Mutational analysis of a nanobody against the UvrC GIY-YIG domain

The target was the GIY-YIG domain of UvrABC system protein C from Corynebacterium glutamicum.

Target sequence: TEPGVYKFRDENRRVIYVGKAKNLRSRLSNYFQDVTQLHPRTRQMVFAASSVEWTVVSSEVEALQLEYTWIKRFDPRFNV

Starting nanobody, numbered sequentially rather than by an antibody scheme: QVQLVESGGGLVQAGGSLRLSCAASGSISSILAMGWYRQAPGKQRELVAAIFIGDVTDYADSVKGRFTISRGNAKNTVYLQMNSLSVEDTAVYYCAALKLLPPPAPGRIGLRIYWGQGTQVTVSS

Modelled complex:
């Protein structure tokens, strides 16, 4: 519904993947209800995850900026 | 809780085949995926094959074309057909299930992986 950024964490609370979306509801639905659109490496990431959490932002530009900040901060192993 | 019971491991000659089974029981609603990991001596546990809701399957590159994951009629059982086995496939194979948990907090979704006890697969030359 809103643009935003999300992060997946493993069982040790380590951030393993950061992503952004124009529509958070749609993107999160793809991870858990319509997996056919996900790249195989992304499905492998989901299998390794213990949680996902998200933050709504005001614009797609803000989502890009926050995504970059989180990738730099957490160095997630499934990004890149 | 989810309980996973593997079967079908054993000793097999190179070039041979084995079929592993894993049955899930307990609180099995909301399982998003089941699959197989393996761990060879001195190596990290690695994903071998997974089957997600909607029967979407994924495989490690090292087993593509040789291994097939499938789901049983009850949807709480998965099978791994392993063909053209080589000594590099020797490992303990673990069944795993990924369950979607009730949200622990607003803005968060929880997941939990459950593991079986493992079954030894040994491929001799």
């Amino acid at each position: 519904t809103e643009p935003g950024v999300y992060k997946f964490r493993d069982e040790n609370r380590r951030v393993i993947y950061v992503g952004k979306a124009k529509n958070l509801r749609s993107r999160l639905s793809n991870y858990f209800q319509d997996v056919t659109q996900l790249h195989p490496r992304t499905r492998q990431m989901v299998f390794a995850a213990s949680s996902v959490e998200w933050t709504v932002v005001s614009s797609e530009v803000e989502a890009l900026q926050l995504e970059y900040t989180w990738i730099k901060r957490f160095d997630p192993r499934f990004n890149v | 809780q989810v309980q996973l019971v593997e079967s079908g491991g054993g000793l097999v000659q190179a070039g041979g085949s084995l079929r592993l089974s894993c049955a899930a029981s307990g609180s099995i609603s909301s399982i998003l995926a089941m699959g197989w990991y393996r761990q060879a001596p001195g190596k990290q546990r690695e994903l071998v094959a997974a089957i997600f809701i909607g029967d979407v399957t994924d495989y490690a590159d090292s087993v593509k074309g040789r291994f097939t994951i499938s789901r049983g009629n009850a949807k709480n059982t998965v099978y791994l057909q392993m063909n053209s086995l080589s000594v590099e496939d020797t490992a303990v194979y673990y069944c795993a299930a990924l369950k979607l948990l009730p949200p622990p907090a607003p803005g968060r979704i929880g997941l939990r992986i459950y593991w079986g006890q493992g079954t030894q697969v040994t491929v001799s030359s």

All structures and outcomes were computed rather than measured, and real binding may differ.

1. Val56Ala, in the binder's CDR2, underperformed in silico against the starting design, which remained the incumbent. The valine had rested against Val35, Thr36 and Arg43 of the target, where a loop lies beside a helix. No reliable binding geometry emerged for the alanine variant, so its contacts could not be read. Trimming the side chain may have left this patch less well covered, with nothing to compensate.

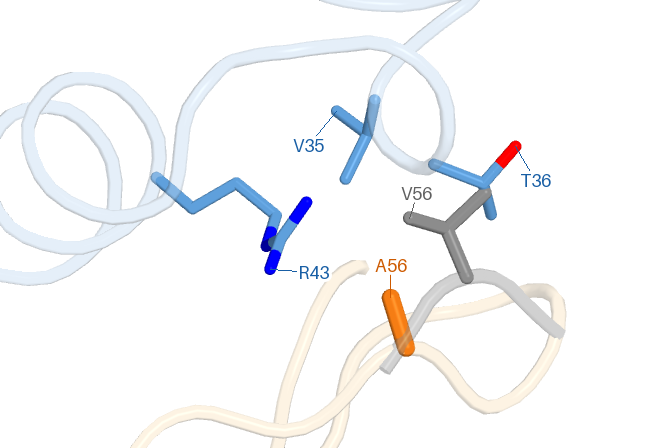
Val56Ala is shown with the old side chain in gray, the new one in orange, and target residues Val35, Thr36 and Arg43 in blue. These views use one predicted model apiece and draw its polar contacts as dashes; the text counts only contacts that most of the models share.

2. Asp58Ser, also in CDR2, was predicted to destabilize the complex and was discarded. The aspartate had lain against the target's Pro40 and formed a salt bridge with its Arg43. With serine, the binder could not be placed with confidence. Serine is polar but shorter, and it plausibly lacked the reach to engage the arginine.

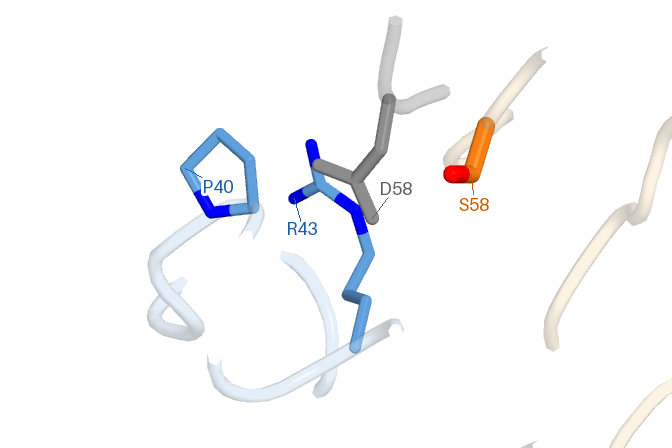
Asp58Ser is shown beside target residues Pro40 and Arg43.

3. With Ile109Val in CDR3, the modelled interface deteriorated, and isoleucine was retained. Its backbone had hydrogen-bonded to that of Val52 in a target strand, while the residue nestled among the target's Phe32, Val52 and Trp54. The variant's binding mode was uncertain. Since valine offers the same backbone groups, the likelier cause was poorer filling of this hydrophobic site by a side chain one carbon smaller.

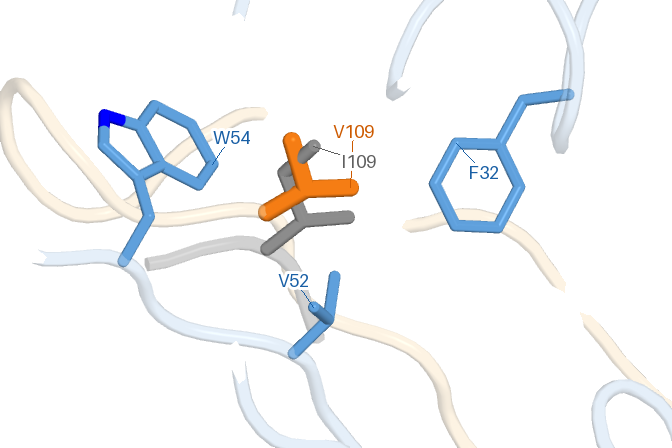
Ile109Val appears with Phe32, Val52 and Trp54 of the target.

4. The CDR2 mutation Phe52Ala underperformed the incumbent in silico and was dropped. The phenylalanine had covered Val35 and Arg43 of the target, and without it the prediction settled on no dependable arrangement. An aromatic ring can lie against both a valine and the long side chain of an arginine, a role that a methyl group probably could not fill.

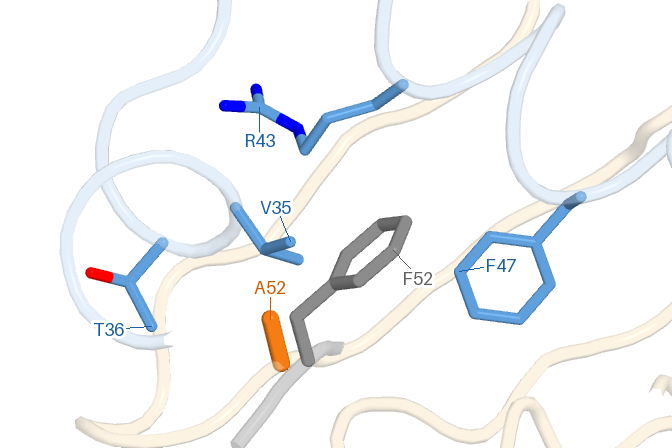
Phe52Ala is drawn among target residues Val35, Thr36, Arg43 and Phe47.

5. Ile113Lys, in CDR3, was predicted to stabilize the complex, and this variant became the incumbent. Isoleucine had simply leaned on the target's Phe47. Lysine preserved that packing and added a hydrogen bond to the backbone of the same residue, near the end of a helix. Carbonyl groups are often free at such a site, so the gain may have come from combining a hydrocarbon stem with a hydrogen-bond donor at its tip.

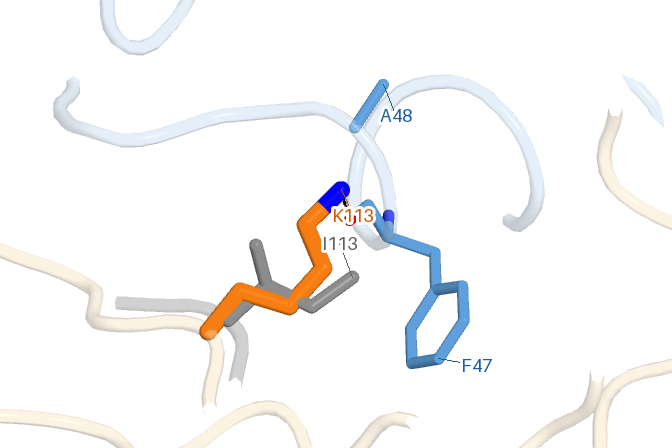
Ile113Lys is shown next to the target's Phe47 and Ala48.

6. When Phe52Val in CDR2 was combined with Gly107Phe in CDR3, the modelled interface deteriorated, and neither was kept. The binder's Phe52 had contacted target Val35 and Arg43, and its Gly107 had made a main-chain hydrogen bond with target Trp54. The variant had no trustworthy docked structure. Removing a ring at one site, adding one at the other, or both could have been responsible.

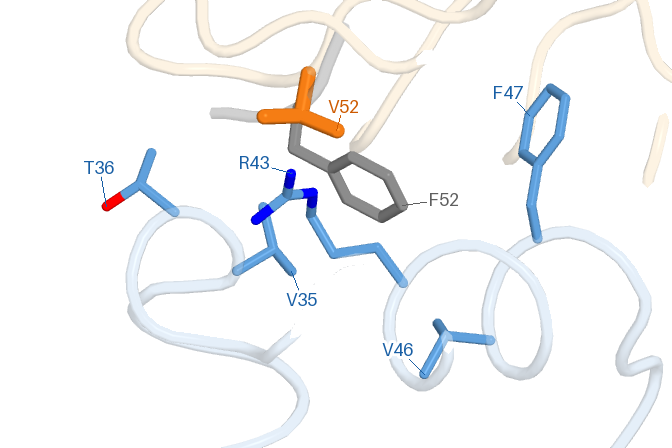
Phe52Val appears with target residues Val35, Thr36, Arg43, Val46 and Phe47.

7. The variant carrying Ile53Val in CDR2 and Arg108Lys in CDR3 underperformed in silico and was set aside. Binder position 53 stayed peripheral, grazing target Val35 as isoleucine and also Thr36 as valine. Lysine at 108 kept the packing and salt bridge with the target's Glu53, and it avoided the arginine's close approach to the like-charged target Arg13. These contacts did not explain the decline.

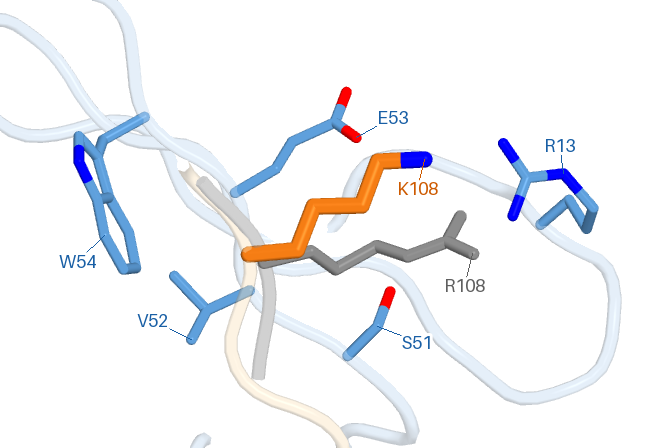
Arg108Lys is drawn with Arg13, Ser51, Val52, Glu53 and Trp54 of the target.

8. Phe52Lys was predicted to destabilize the complex severely, so the incumbent stood. The ring that had lain on target Val35 and Arg43 gave way to a flexible, positively charged chain, and the binder's position became uncertain. Lost aromatic packing, compounded by repulsion from that arginine, could account for a larger setback than alanine had caused.

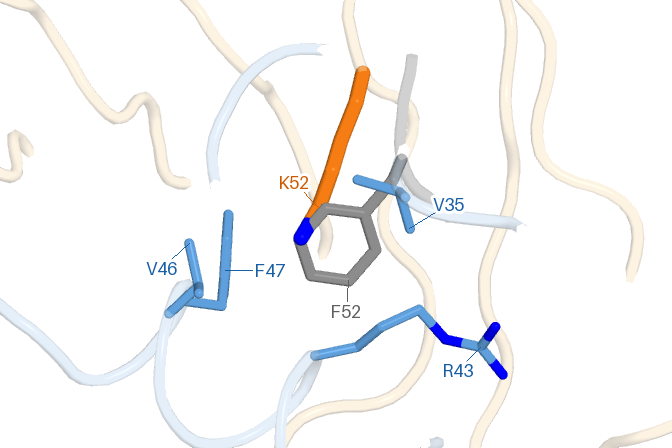
Phe52Lys is shown among target residues Val35, Arg43, Val46 and Phe47.

9. Leu32Ile in CDR1 and Gly107Asn in CDR3 together improved the modelled interface greatly, and both were carried forward. Isoleucine contacted the target's Phe32, as leucine had. Asparagine retained the main-chain hydrogen bond with target Trp54, while also packing against that residue and bonding to its backbone through the side chain. Elsewhere, binder Val56 lost touch with target Thr36. The new contacts suggested that asparagine fastened CDR3 more securely to the strand, although this variant did not separate the two mutations.

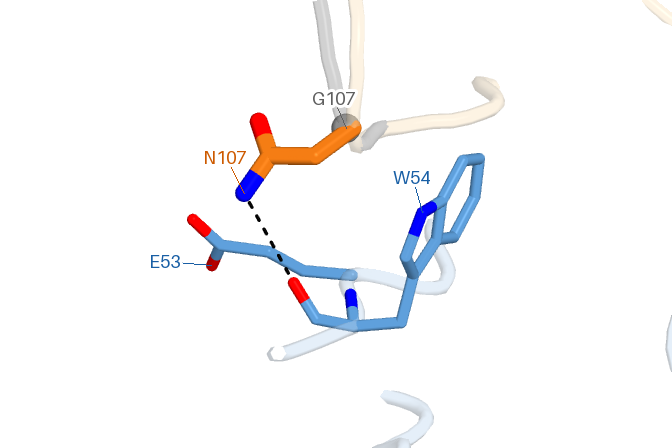
Gly107Asn appears beside the target's Glu53 and Trp54.

10. Asn107Asp underperformed the new incumbent in silico, and asparagine stayed. The main-chain hydrogen bond with target Trp54 survived, but the side-chain bond and the packing disappeared. Aspartate has nearly the same shape as asparagine, yet its carboxylate cannot donate a hydrogen bond, and its charge may be unwelcome near the target's Glu53. The comparison supported a specific role for the amide.

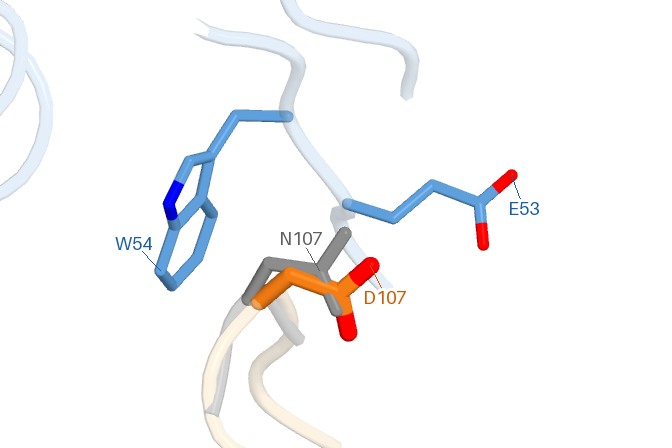
Asn107Asp is drawn with target residues Glu53 and Trp54.

11. With Phe52Trp and Asp58Leu, both in CDR2, the modelled interface deteriorated sharply, and the pair was rejected. Tryptophan still met the target's Val35 and Arg43 and extended to its Phe47. Leucine lay against target Pro40, Arg43 and now Gln44, but could not form the salt bridge. Binder Val56 regained target Thr36, whereas binder Ile32 parted from target Phe32. The added packing apparently did not offset depriving the arginine of its polar partner or accommodating a larger ring, though the cost of each remained unknown.

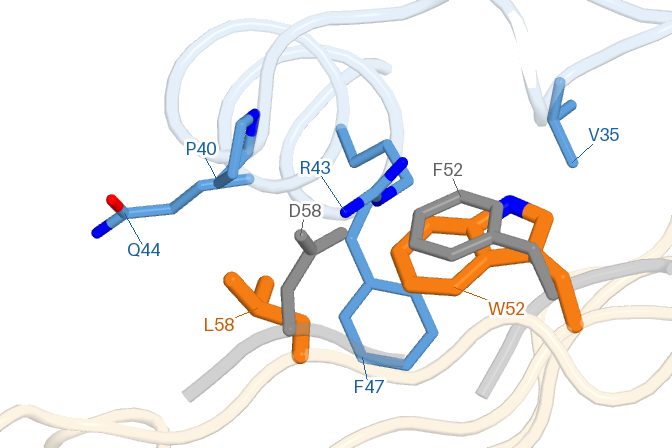
Phe52Trp and Asp58Leu are shown with Val35, Pro40, Arg43, Gln44 and Phe47 of the target.

12. Asp58Ile, made alone, was predicted to destabilize the complex and was not adopted. Like leucine, isoleucine touched target Pro40, Arg43 and Gln44 at the expense of the salt bridge. The binder's Phe52 and Val56 picked up target Phe47 and Thr36, respectively, and its Thr57 backbone bonded to target Arg43, but its Ala96 and Lys113 no longer packed against target Phe47. Hydrophobic contact thus seemed a poor substitute for a polar interaction at position 58.

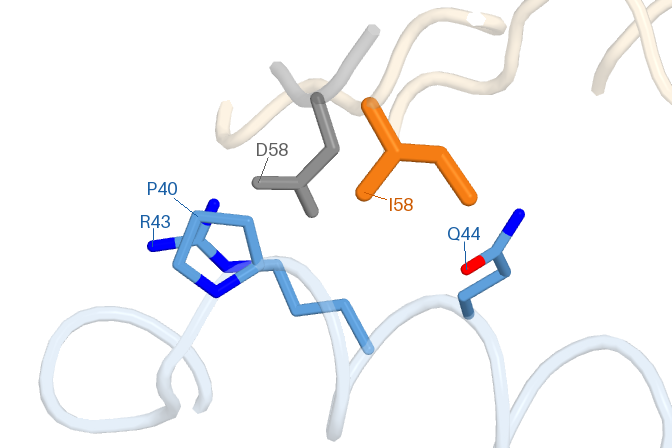
Asp58Ile appears alongside target residues Pro40, Arg43 and Gln44.

13. The combination of Asp58Asn in CDR2 and Gly110Leu in CDR3 outperformed the incumbent in silico and replaced it. Asparagine kept the packing against target Pro40 and Arg43, exchanging the salt bridge for hydrogen bonds to the arginine and to the proline's backbone. Leucine, like glycine before it, only brushed target Ser50 and Ser51, and binder Leu100 lost contact with target Phe32. Position 58 therefore appeared to need suitable hydrogen bonding more than a negative charge, but a contribution from Gly110Leu could not be excluded.

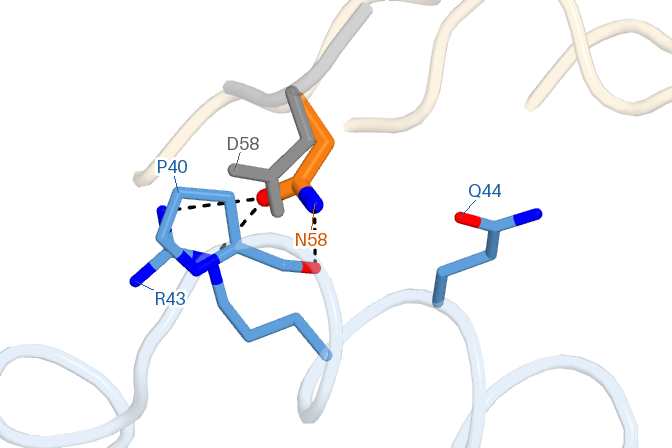
Asp58Asn is shown with the target's Pro40, Arg43 and Gln44.

14. Val56Ala, now paired with Leu100Ile in CDR3, performed about as well as the incumbent in silico and did not displace it. Alanine touched target Thr36 and Arg43 where valine had touched Val35 and Arg43, and isoleucine reached target Phe32 where leucine had lacked a steady partner. The binder's framework Leu47 shifted from target Gln44 to Phe47, binder Ala96 left that phenylalanine, and the backbone of binder Thr57 bonded to target Arg43. Because Val56Ala alone had been unfavorable, either Leu100Ile or the mutations adopted since then may have offset its cost.

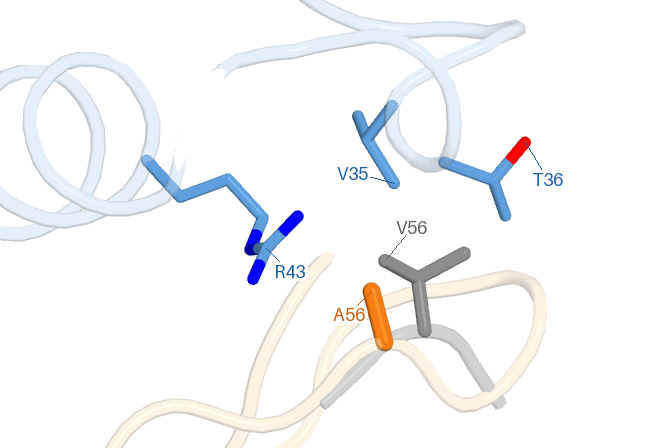
Val56Ala is drawn beside Val35, Thr36 and Arg43 of the target.

15. Asn107Arg and Lys113Tyr, both in CDR3, were predicted to destabilize the complex greatly, and neither was retained. The original residues had packed against target Trp54 and Phe47, respectively, each with a side-chain hydrogen bond to its partner's backbone. The variant yielded no credible placement. The bulkier replacements may have been unable to present their donors in the same geometry, but their effects could not be separated.

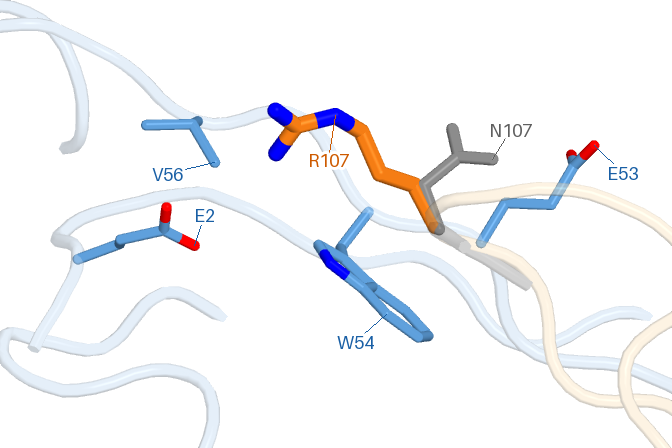
Asn107Arg appears with the target's Glu2, Glu53, Trp54 and Val56.

16. After Ala50Val in CDR2 and Leu111Phe in CDR3, the modelled interface deteriorated, leaving the incumbent in place. Valine met target Phe47, as alanine had. Phenylalanine preserved the leucine's contacts with target Phe32, Ala49 and Ser50, including the main-chain bond to the serine, and spread onto target Ser51 and Val52. The binder's Leu47 and Val56 gained target Phe47 and Thr36, respectively, while its Lys113 ceased packing against target Phe47. Extra bulk at either site may have disturbed an already close fit.

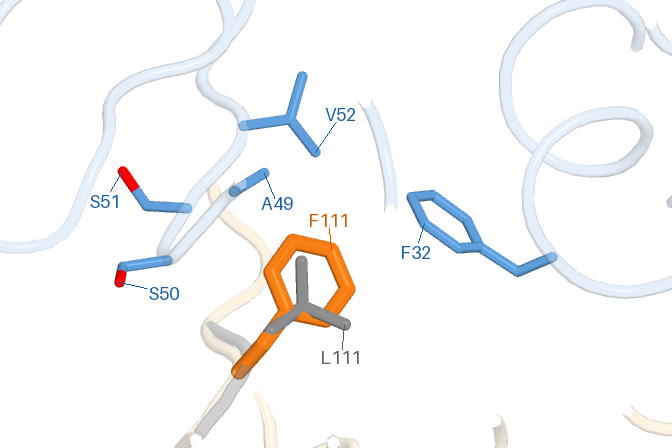
Leu111Phe is shown among target residues Phe32, Ala49, Ser50, Ser51 and Val52.

The best design was variant 13, which carried Leu32Ile, Asp58Asn, Gly107Asn, Gly110Leu and Ile113Lys. It far outperformed the starting nanobody in silico, and its interface was predicted with confidence.

Final sequence: QVQLVESGGGLVQAGGSLRLSCAASGSISSIIAMGWYRQAPGKQRELVAAIFIGDVTNYADSVKGRFTISRGNAKNTVYLQMNSLSVEDTAVYYCAALKLLPPPAPNRILLRKYWGQGTQVTVSS

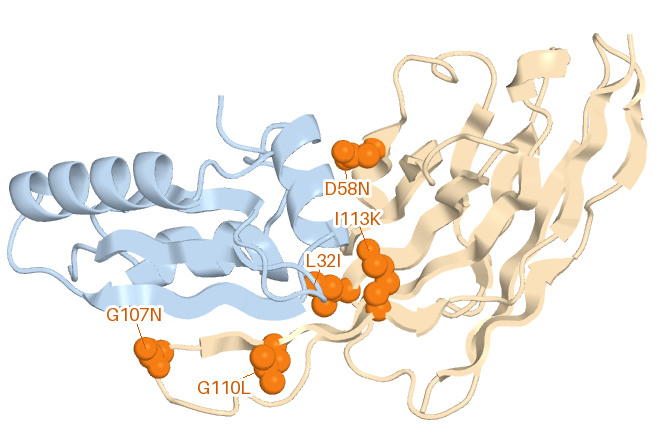
The whole final complex is shown with the target in pale blue, the binder in pale orange, and the side chains that differ from the start as orange spheres.

The predictions favored a binder that covered the target's aromatic residues and hydrogen-bonded to the backbone nearby. In CDR3, positions 107, 109 and 111 paired through their main chains with the target strand from Ser50 to Trp54. An amide was preferred at 107 and isoleucine over valine at 109, which joined binder Ile32 and Leu111 around target Phe32. The target's Phe47 was surrounded by the binder's Ala33, Tyr37, Ala50, Phe52, Ala96 and Leu98, together with a lysine at 113 that could both pack and donate a hydrogen bond. Facing target Val35, Pro40 and Arg43, CDR2 did best with phenylalanine at 52 and asparagine at 58, while valine was the safer choice at 56.

The predictions disfavored a small or positively charged residue at binder position 52, serine or a hydrophobic residue at 58, and aspartate at 107. Larger side chains at 50, 52, 107, 111 and 113 also fared poorly, although that evidence came only from paired mutations. Overall, close-fitting side chains with well-placed hydrogen-bond donors served the modelled complex better than added bulk.